# A helical minibinder against a high-potential iron-sulfur protein

A phenylalanine in a loop offers its aromatic ring to an approaching binder. It belongs to the target, a high-potential iron-sulfur protein from Betaproteobacteria, at a site made largely of loops. All structures and outcomes here are computed: designs are ranked by their predicted interfaces, with no laboratory measurement.

Target sequence: MHQAPRRHFICQLLAVGGMGAASLAGAQSSAPKVDEDSDQASALGYRHDSSKVDTKKYPQHQPVQHCANCSFFQGKKDDAWAGCAMFGRKQIAAPGWCLAWAKLPG

Starting binder, 82 residues: QDYAALSARRKRRTAREMQREARRLARRARSPVAKMHVRTFRAGADGFREAPEADPSVARLFATFVRVFQRFHRDAIRAINQ

Co-folded model of the target and the binder:
Amino acid sequence: MHQAPRRHFICQLLAVGGMGAASLAGAQSSAPKVDEDSDQASALGYRHDSSKVDTKKYPQHQPVQHCANCSFFQGKKDDAWAGCAMFGRKQIAAPGWCLAWAKLPG
Amino acid sequence: QDYAALSARRKRRTAREMQREARRLARRARSPVAKMHVRTFRAGADGFREAPEADPSVARLFATFVRVFQRFHRDAIRAINQ
Repeated sequence: MHQAPRRHFICQLLAVGGMGAASLAGAQSSAPKVDEDSDQASALGYRHDSSKVDTKKYPQHQPVQHCANCSFFQGKKDDAWAGCAMFGRKQIAAPGWCLAWAKLPG
Repeated sequence: QDYAALSARRKRRTAREMQREARRLARRARSPVAKMHVRTFRAGADGFREAPEADPSVARLFATFVRVFQRFHRDAIRAINQ
């Protein structure tokens, strides 16, 4: 649909591209781990183990999908726990999943 | 100008707009399904707001965030209208 709030919302999100140059390391490793029972985790269908996701509630889930291969993953390849942009400063488990899972390019 | 600082300002503005939209959607959601989708949008907006502002991947993530939140928004609007 073409409602003004949606159009206004989208236009602001598509502001002229910026260039990110800063590099940060290590900050996420001291952050608390996501609580699976929290409102935030429940609302996003998050589980520490992708195989435990409720696939009836989240039919888009596929077994190959997990935090370590998600665009929002902020850790190194072998990190068991890392930051995730969808959970702020909290850590998610590398084998976990949530409904915001987004395929990495390539 | 500092492009990292510019990205942080853009991120903060986006987070505020998403929080404002989450509140508007919450006022409209009546059904359990609509409320579920609004909670999903709100949870994403909360996480985005809390994410580190100096994340070097902020520019890399904006397109992905837009796609994900547009999907969450569409799902919430569709559920509200049903």

That ring is target Phe72, and the binder's third helix lies against it. Each design modifies the incumbent, the best design so far, and its changes carry forward only if it ranks higher.

## The second helix and its neighbors

What happens on changing binder Ala51 to Leu? The design ranks far lower. Ala51, in helix 2, only grazes target Ala85 and Gly88, and with leucine the binder cannot be placed reliably. There is probably too little room for a branched side chain.

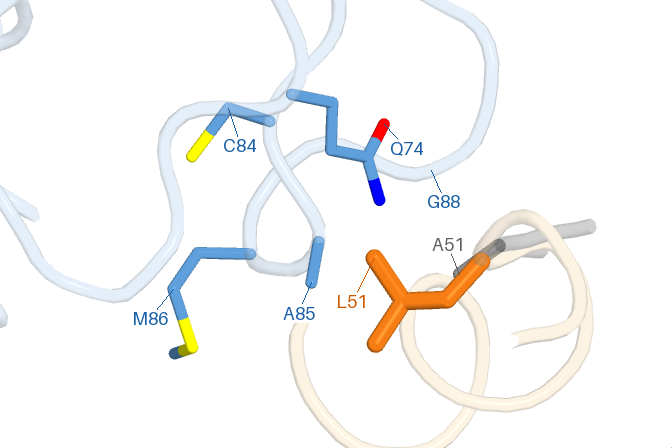
Ala51 to Leu, overlaid on the earlier pose, with the old side chain gray, the new one orange, and target Gln74, Ala85, Met86 and Gly88 blue. Here and below, any dashes link polar atoms that lie close in one sampled model; some don't hold up in repeat predictions, and the text doesn't count them.

How about binder Ala15 to Ile together with Pro52 to Leu? The predicted gain is large, and this becomes the incumbent. Position 15, in helix 1, has no lasting target contact either way, while position 52 gives up its packing against target Arg89. The binder shifts, bringing its Phe48 and Ala51 against target Ala85. Removing proline may let helix 2 settle differently, but neither change is tested alone.

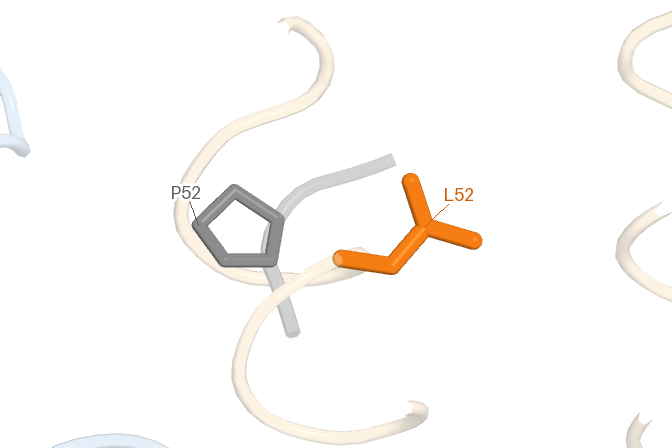
Pro52 to Leu, with the old binder overlaid on the new pose.

What follows from binder Gly44 to Phe with Thr64 to Trp? The pair comes out far behind in the prediction. Gly44 lightly touches target Leu44 and Met86, and Thr64, in helix 3, rests on target Phe72. With both enlarged, the binder's placement becomes uncertain. Either ring could be crowding the interface.

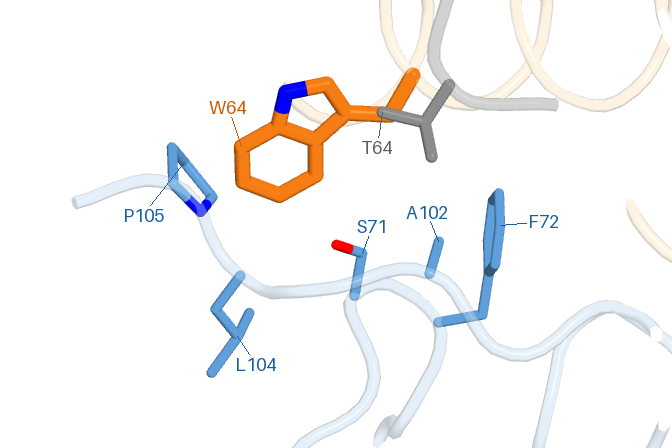
Thr64 to Trp, beside target Ser71, Phe72 and Ala102.

What does binder Thr40 to Tyr do? It brings a large predicted loss. Threonine hydrogen-bonds to the backbone of target Ala43, whereas the tyrosine design finds no dependable arrangement. Tyrosine also has a hydroxyl, but presumably holds it too far out to make the same bond.

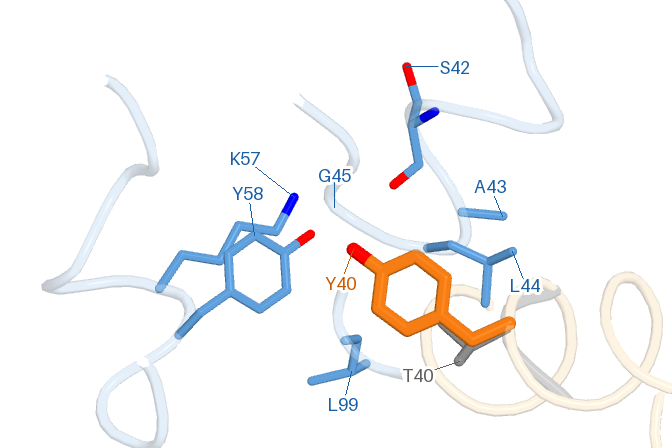
Thr40 to Tyr, overlaid on the earlier pose, near target Ala43, Leu44 and Leu99.

## From the first helix to the target's helical patch

How does binder Arg10 to Glu fare? It ranks higher and joins the incumbent. Neither residue at this helix 1 position holds a target contact, so the interface offers no direct explanation. Glutamate might ease repulsion within a stretch rich in arginine.

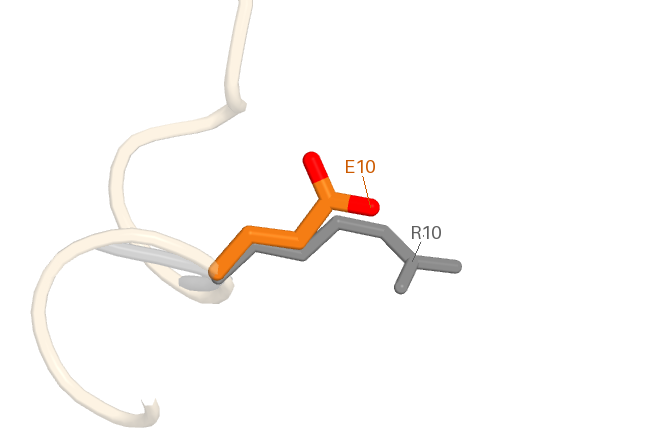
Arg10 to Glu, with the old binder overlaid on the new pose.

And binder Ala43 to Phe with Asp75 to Gln? The ranking hardly moves, and the incumbent stays. Binder position 43 trades packing on target Leu44 for target Asp39, Gln40 and Ala43, and binder Arg39 also settles against that alanine. Position 75, in helix 3, remains without a steady partner. The ring seems to find room without adding any advantage.

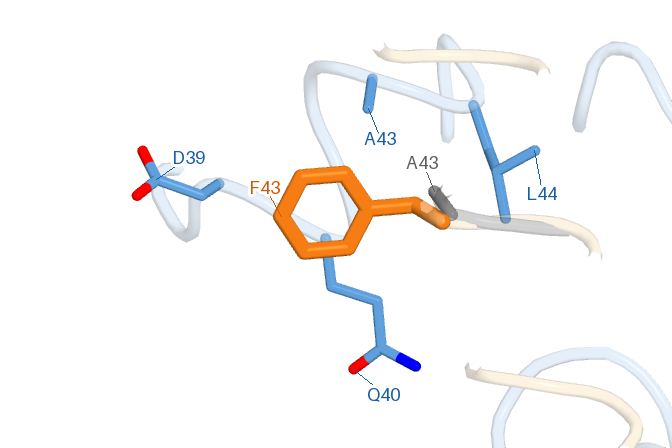
Binder Ala43 to Phe, with target Asp39, Gln40, Ala43 and Leu44.

What comes of binder Arg39 to Ser plus Thr40 to Leu? This design ranks lower. Leucine packs against target Leu44 and Leu99 but cannot make threonine's hydrogen bond, while serine keeps only a faint touch on target Ala43. The binder moves, and its own Phe72 leaves target Leu44. The missing bond is a plausible cause, though the two changes are not separated.

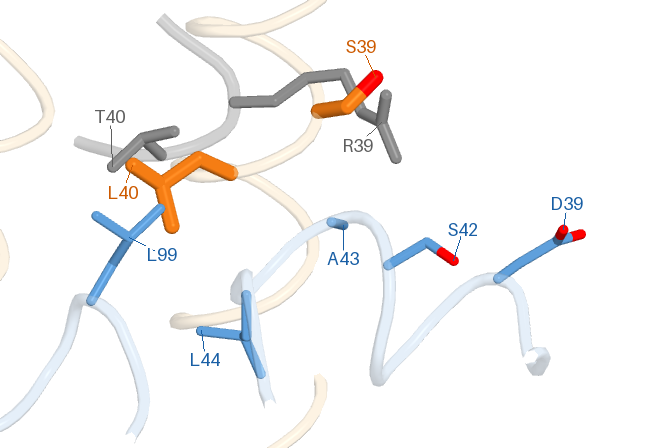
Thr40 to Leu and Arg39 to Ser, near target Ala43, Leu44 and Leu99.

## The loop around target Gly88

What is the effect of binder Gly47 to Lys? A large predicted loss results. Gly47 brings helix 2 close enough for a backbone-to-backbone hydrogen bond with target Gly88, and with lysine no convincing complex emerges. Such a close approach probably leaves no space for a long side chain.

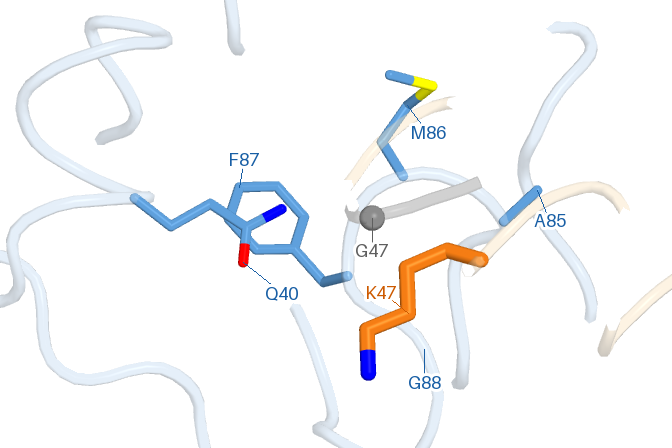
Gly47 to Lys, beside target Met86, Phe87 and Gly88.

Where does binder Arg39 to Gln with Phe48 to Leu land? Far behind in the prediction. Phe48 lies against target Ala85, a contact leucine does not maintain, and Gln39 merely brushes target Ala43. Binder Phe65 picks up target Ala85, but binder Glu50 loses target Gly88. The aromatic ring may help seat this loop, although its effect is not isolated.

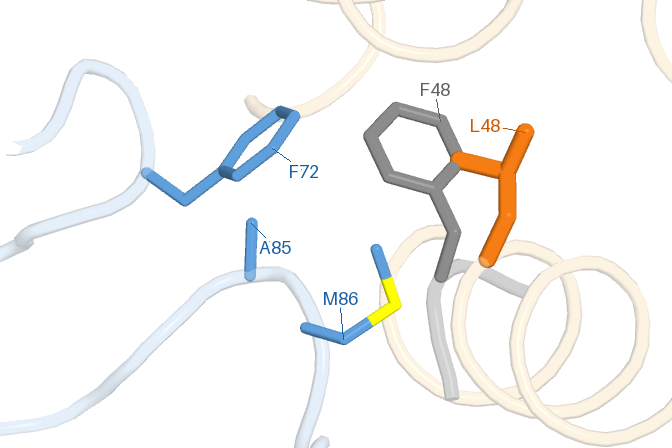
Phe48 to Leu, with target Phe72, Ala85 and Met86.

What about binder Gly47 to Tyr with Ala54 to Asp? The design ranks much lower. Tyrosine packs on target Met86 and Phe87 in place of the backbone bond to target Gly88. Aspartate turns simple packing on target Arg89 into a salt bridge, while binder Ala43 loses target Leu44. The new contacts apparently cannot replace glycine's close fit, though aspartate may share responsibility.

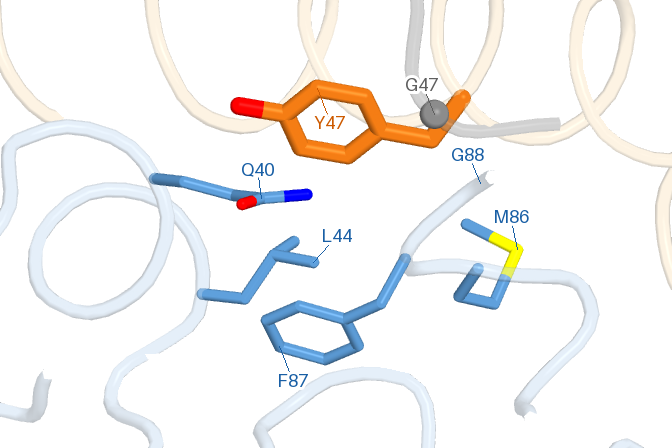
Gly47 to Tyr, near target Leu44, Met86, Phe87 and Gly88.

## The rim and the helical patch

How does binder Arg39 to Asn compare? It ranks about level and is not kept. Arginine skims target Asp39, Ser42 and Ala43, and asparagine still skims the aspartate and alanine. This tolerance suggests that the earlier paired losses owe more to binder positions 40 and 48.

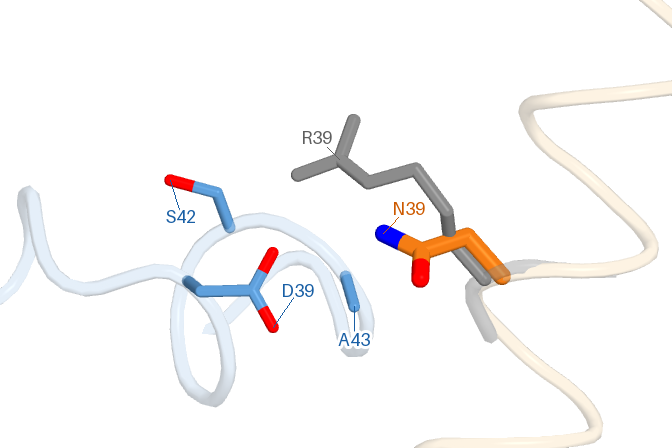
Arg39 to Asn, with target Asp39, Ser42 and Ala43.

What does binder Arg49 to Lys bring? The prediction is essentially unchanged, and the incumbent stands. Both residues are positively charged, and neither engages the target consistently from this spot on helix 2.

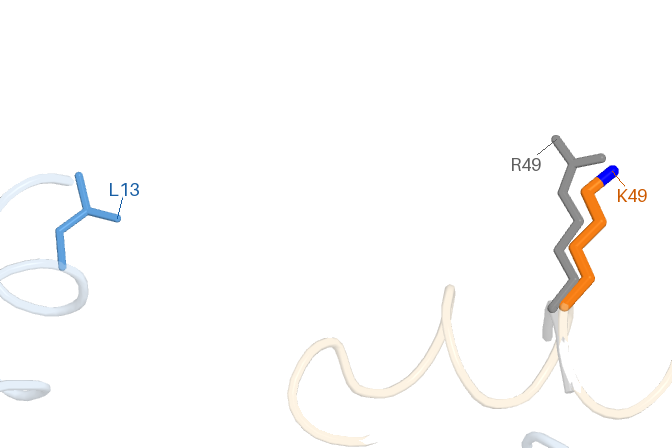
Arg49 to Lys, with target Leu13.

And binder Arg20 to Tyr? The result is roughly a tie, so arginine stays. This helix 1 position has no stable target contact in either form. The binder shifts and its Arg39 meets target Ala43, with no evident benefit.

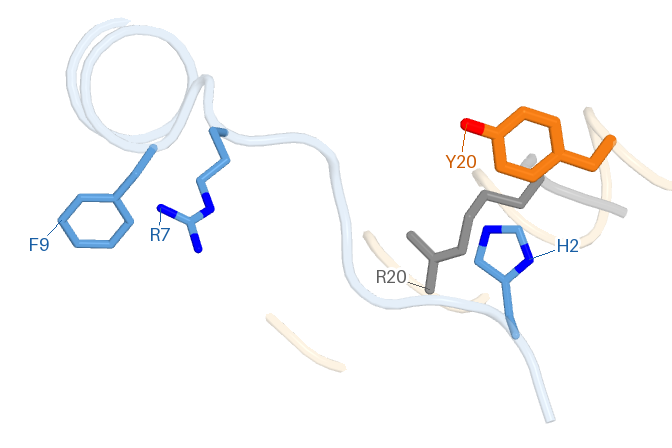
Arg20 to Tyr, with target His2, Arg7 and Phe9.

What happens with binder Thr40 to Phe? It comes out far behind in the prediction. The ring packs against target Ala43, Tyr58 and Leu99, and binder Arg39 gains contact with the same alanine, but the hydrogen bond is gone. Together with the tyrosine and leucine designs, this suggests that a small polar side chain suits the position better than added bulk.

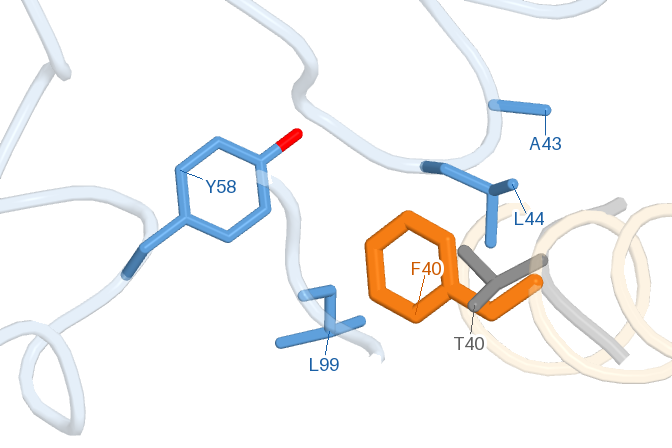
Thr40 to Phe, among target Ala43, Leu44, Tyr58 and Leu99.

## The third helix and the outlying first

How do binder Thr64 to Tyr and Phe65 to Trp fare together? The predicted loss is large. Both positions still rest on target Phe72, and position 65 still meets target Met86, so the contacts leave the result unexplained. Larger rings may simply fit the same partners less comfortably.

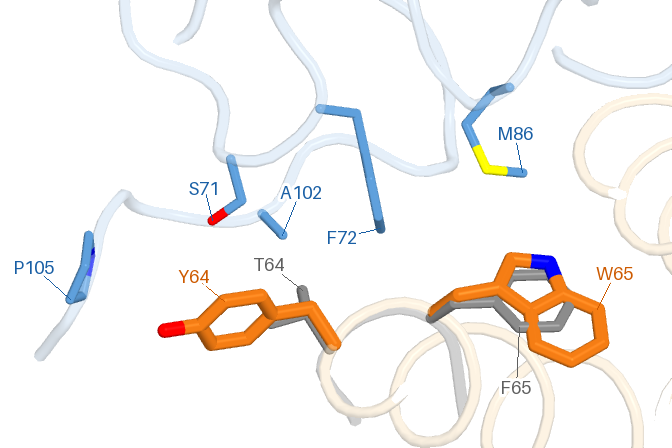
Thr64 to Tyr and Phe65 to Trp, around target Phe72 and Met86.

What follows from binder Arg24 to Ala? The design ranks about the same and is set aside. Neither side chain keeps contact with the target, so shortening this helix 1 residue appears to cost the interface nothing.

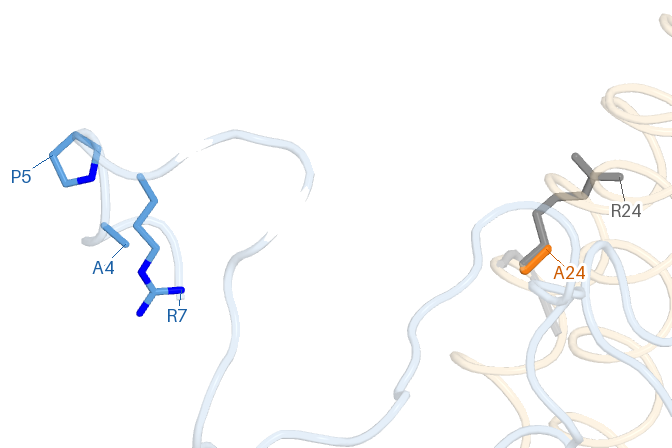
Arg24 to Ala, with target Ala4, Pro5 and Arg7.

Where does binder Leu61 to Pro rank? Lower than the incumbent. Proline touches target Phe72, as leucine does. However, it lacks the backbone amide hydrogen used in helical bonding, and it may distort helix 3 or cover the ring less well.

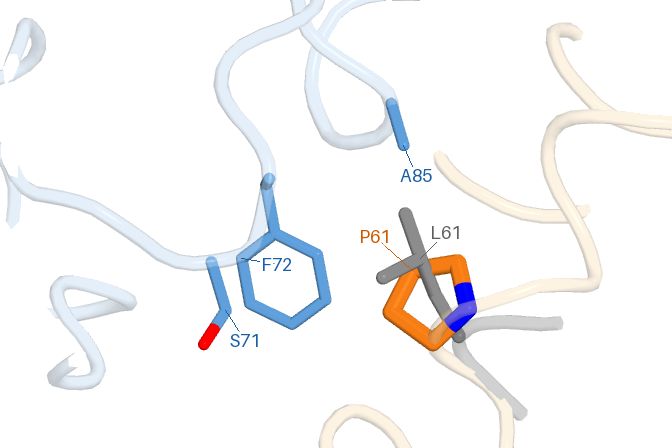
Leu61 to Pro, beside target Ser71, Phe72 and Ala85.

What comes of binder Phe69 to Met? It comes out ahead in the prediction and becomes the incumbent. Phe69 packs on target Met86 in the starting design but has no regular partner by this stage, and neither does methionine. The binder shifts, perhaps because a flexible side chain lets its helices settle differently. Direct contacts do not account for the gain.

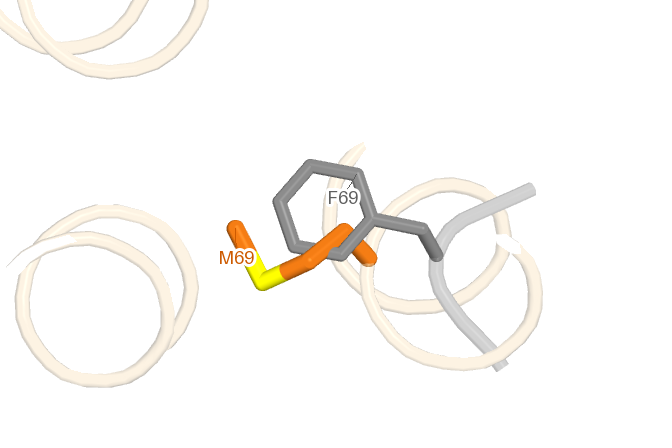
Phe69 to Met, with no target residue near enough to show.

## The interface as a whole

The best design overall carries Arg10 to Glu, Ala15 to Ile, Pro52 to Leu and Phe69 to Met. It ranks far higher than the start, and its interface is predicted with confidence.

Final sequence: QDYAALSAREKRRTIREMQREARRLARRARSPVAKMHVRTFRAGADGFREALEADPSVARLFATFVRVMQRFHRDAIRAINQ

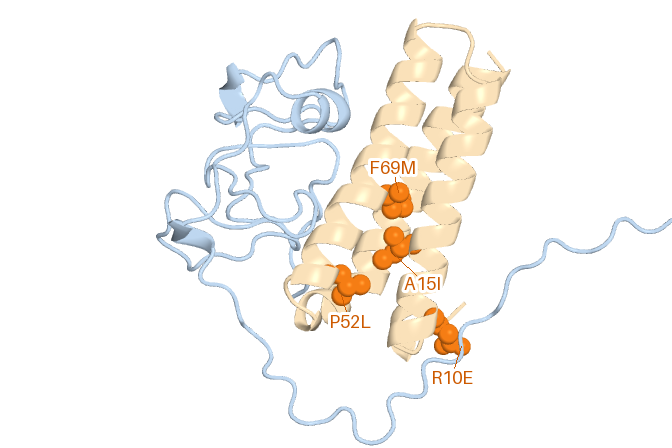
The final complex, with the target pale blue, the binder pale orange and side chains that differ from the start as orange spheres.

On binder helix 2, the predictions favor a close fit. Thr40 bonds to the backbone of target Ala43, and Gly47 to that of target Gly88. Small Ala51 and aromatic Phe48 meet the loop at target Ala85, while binder Ala43, Glu50 and Ala54 rest on target Leu44, Gly88 and Arg89, respectively.

On helix 3, they favor a mostly hydrophobic cradle for target Phe72, built from binder Leu61, Thr64, Phe65 and Val68. Binder Phe72 covers target Leu44, Leu99 and Ala100, and binder Arg71 hydrogen-bonds to the backbone of target Leu99.

None of the retained changes makes a steady target contact, which suggests that they help by adjusting how the helices are presented. Within the binder's contact face, the predictions favor avoiding bulk at positions 40, 47 and 51, proline at 61, and paired enlargements at 44 and 64 or at 64 and 65. They also favor keeping the hydrogen bonds to the target's backbone over exchanging them for extra packing.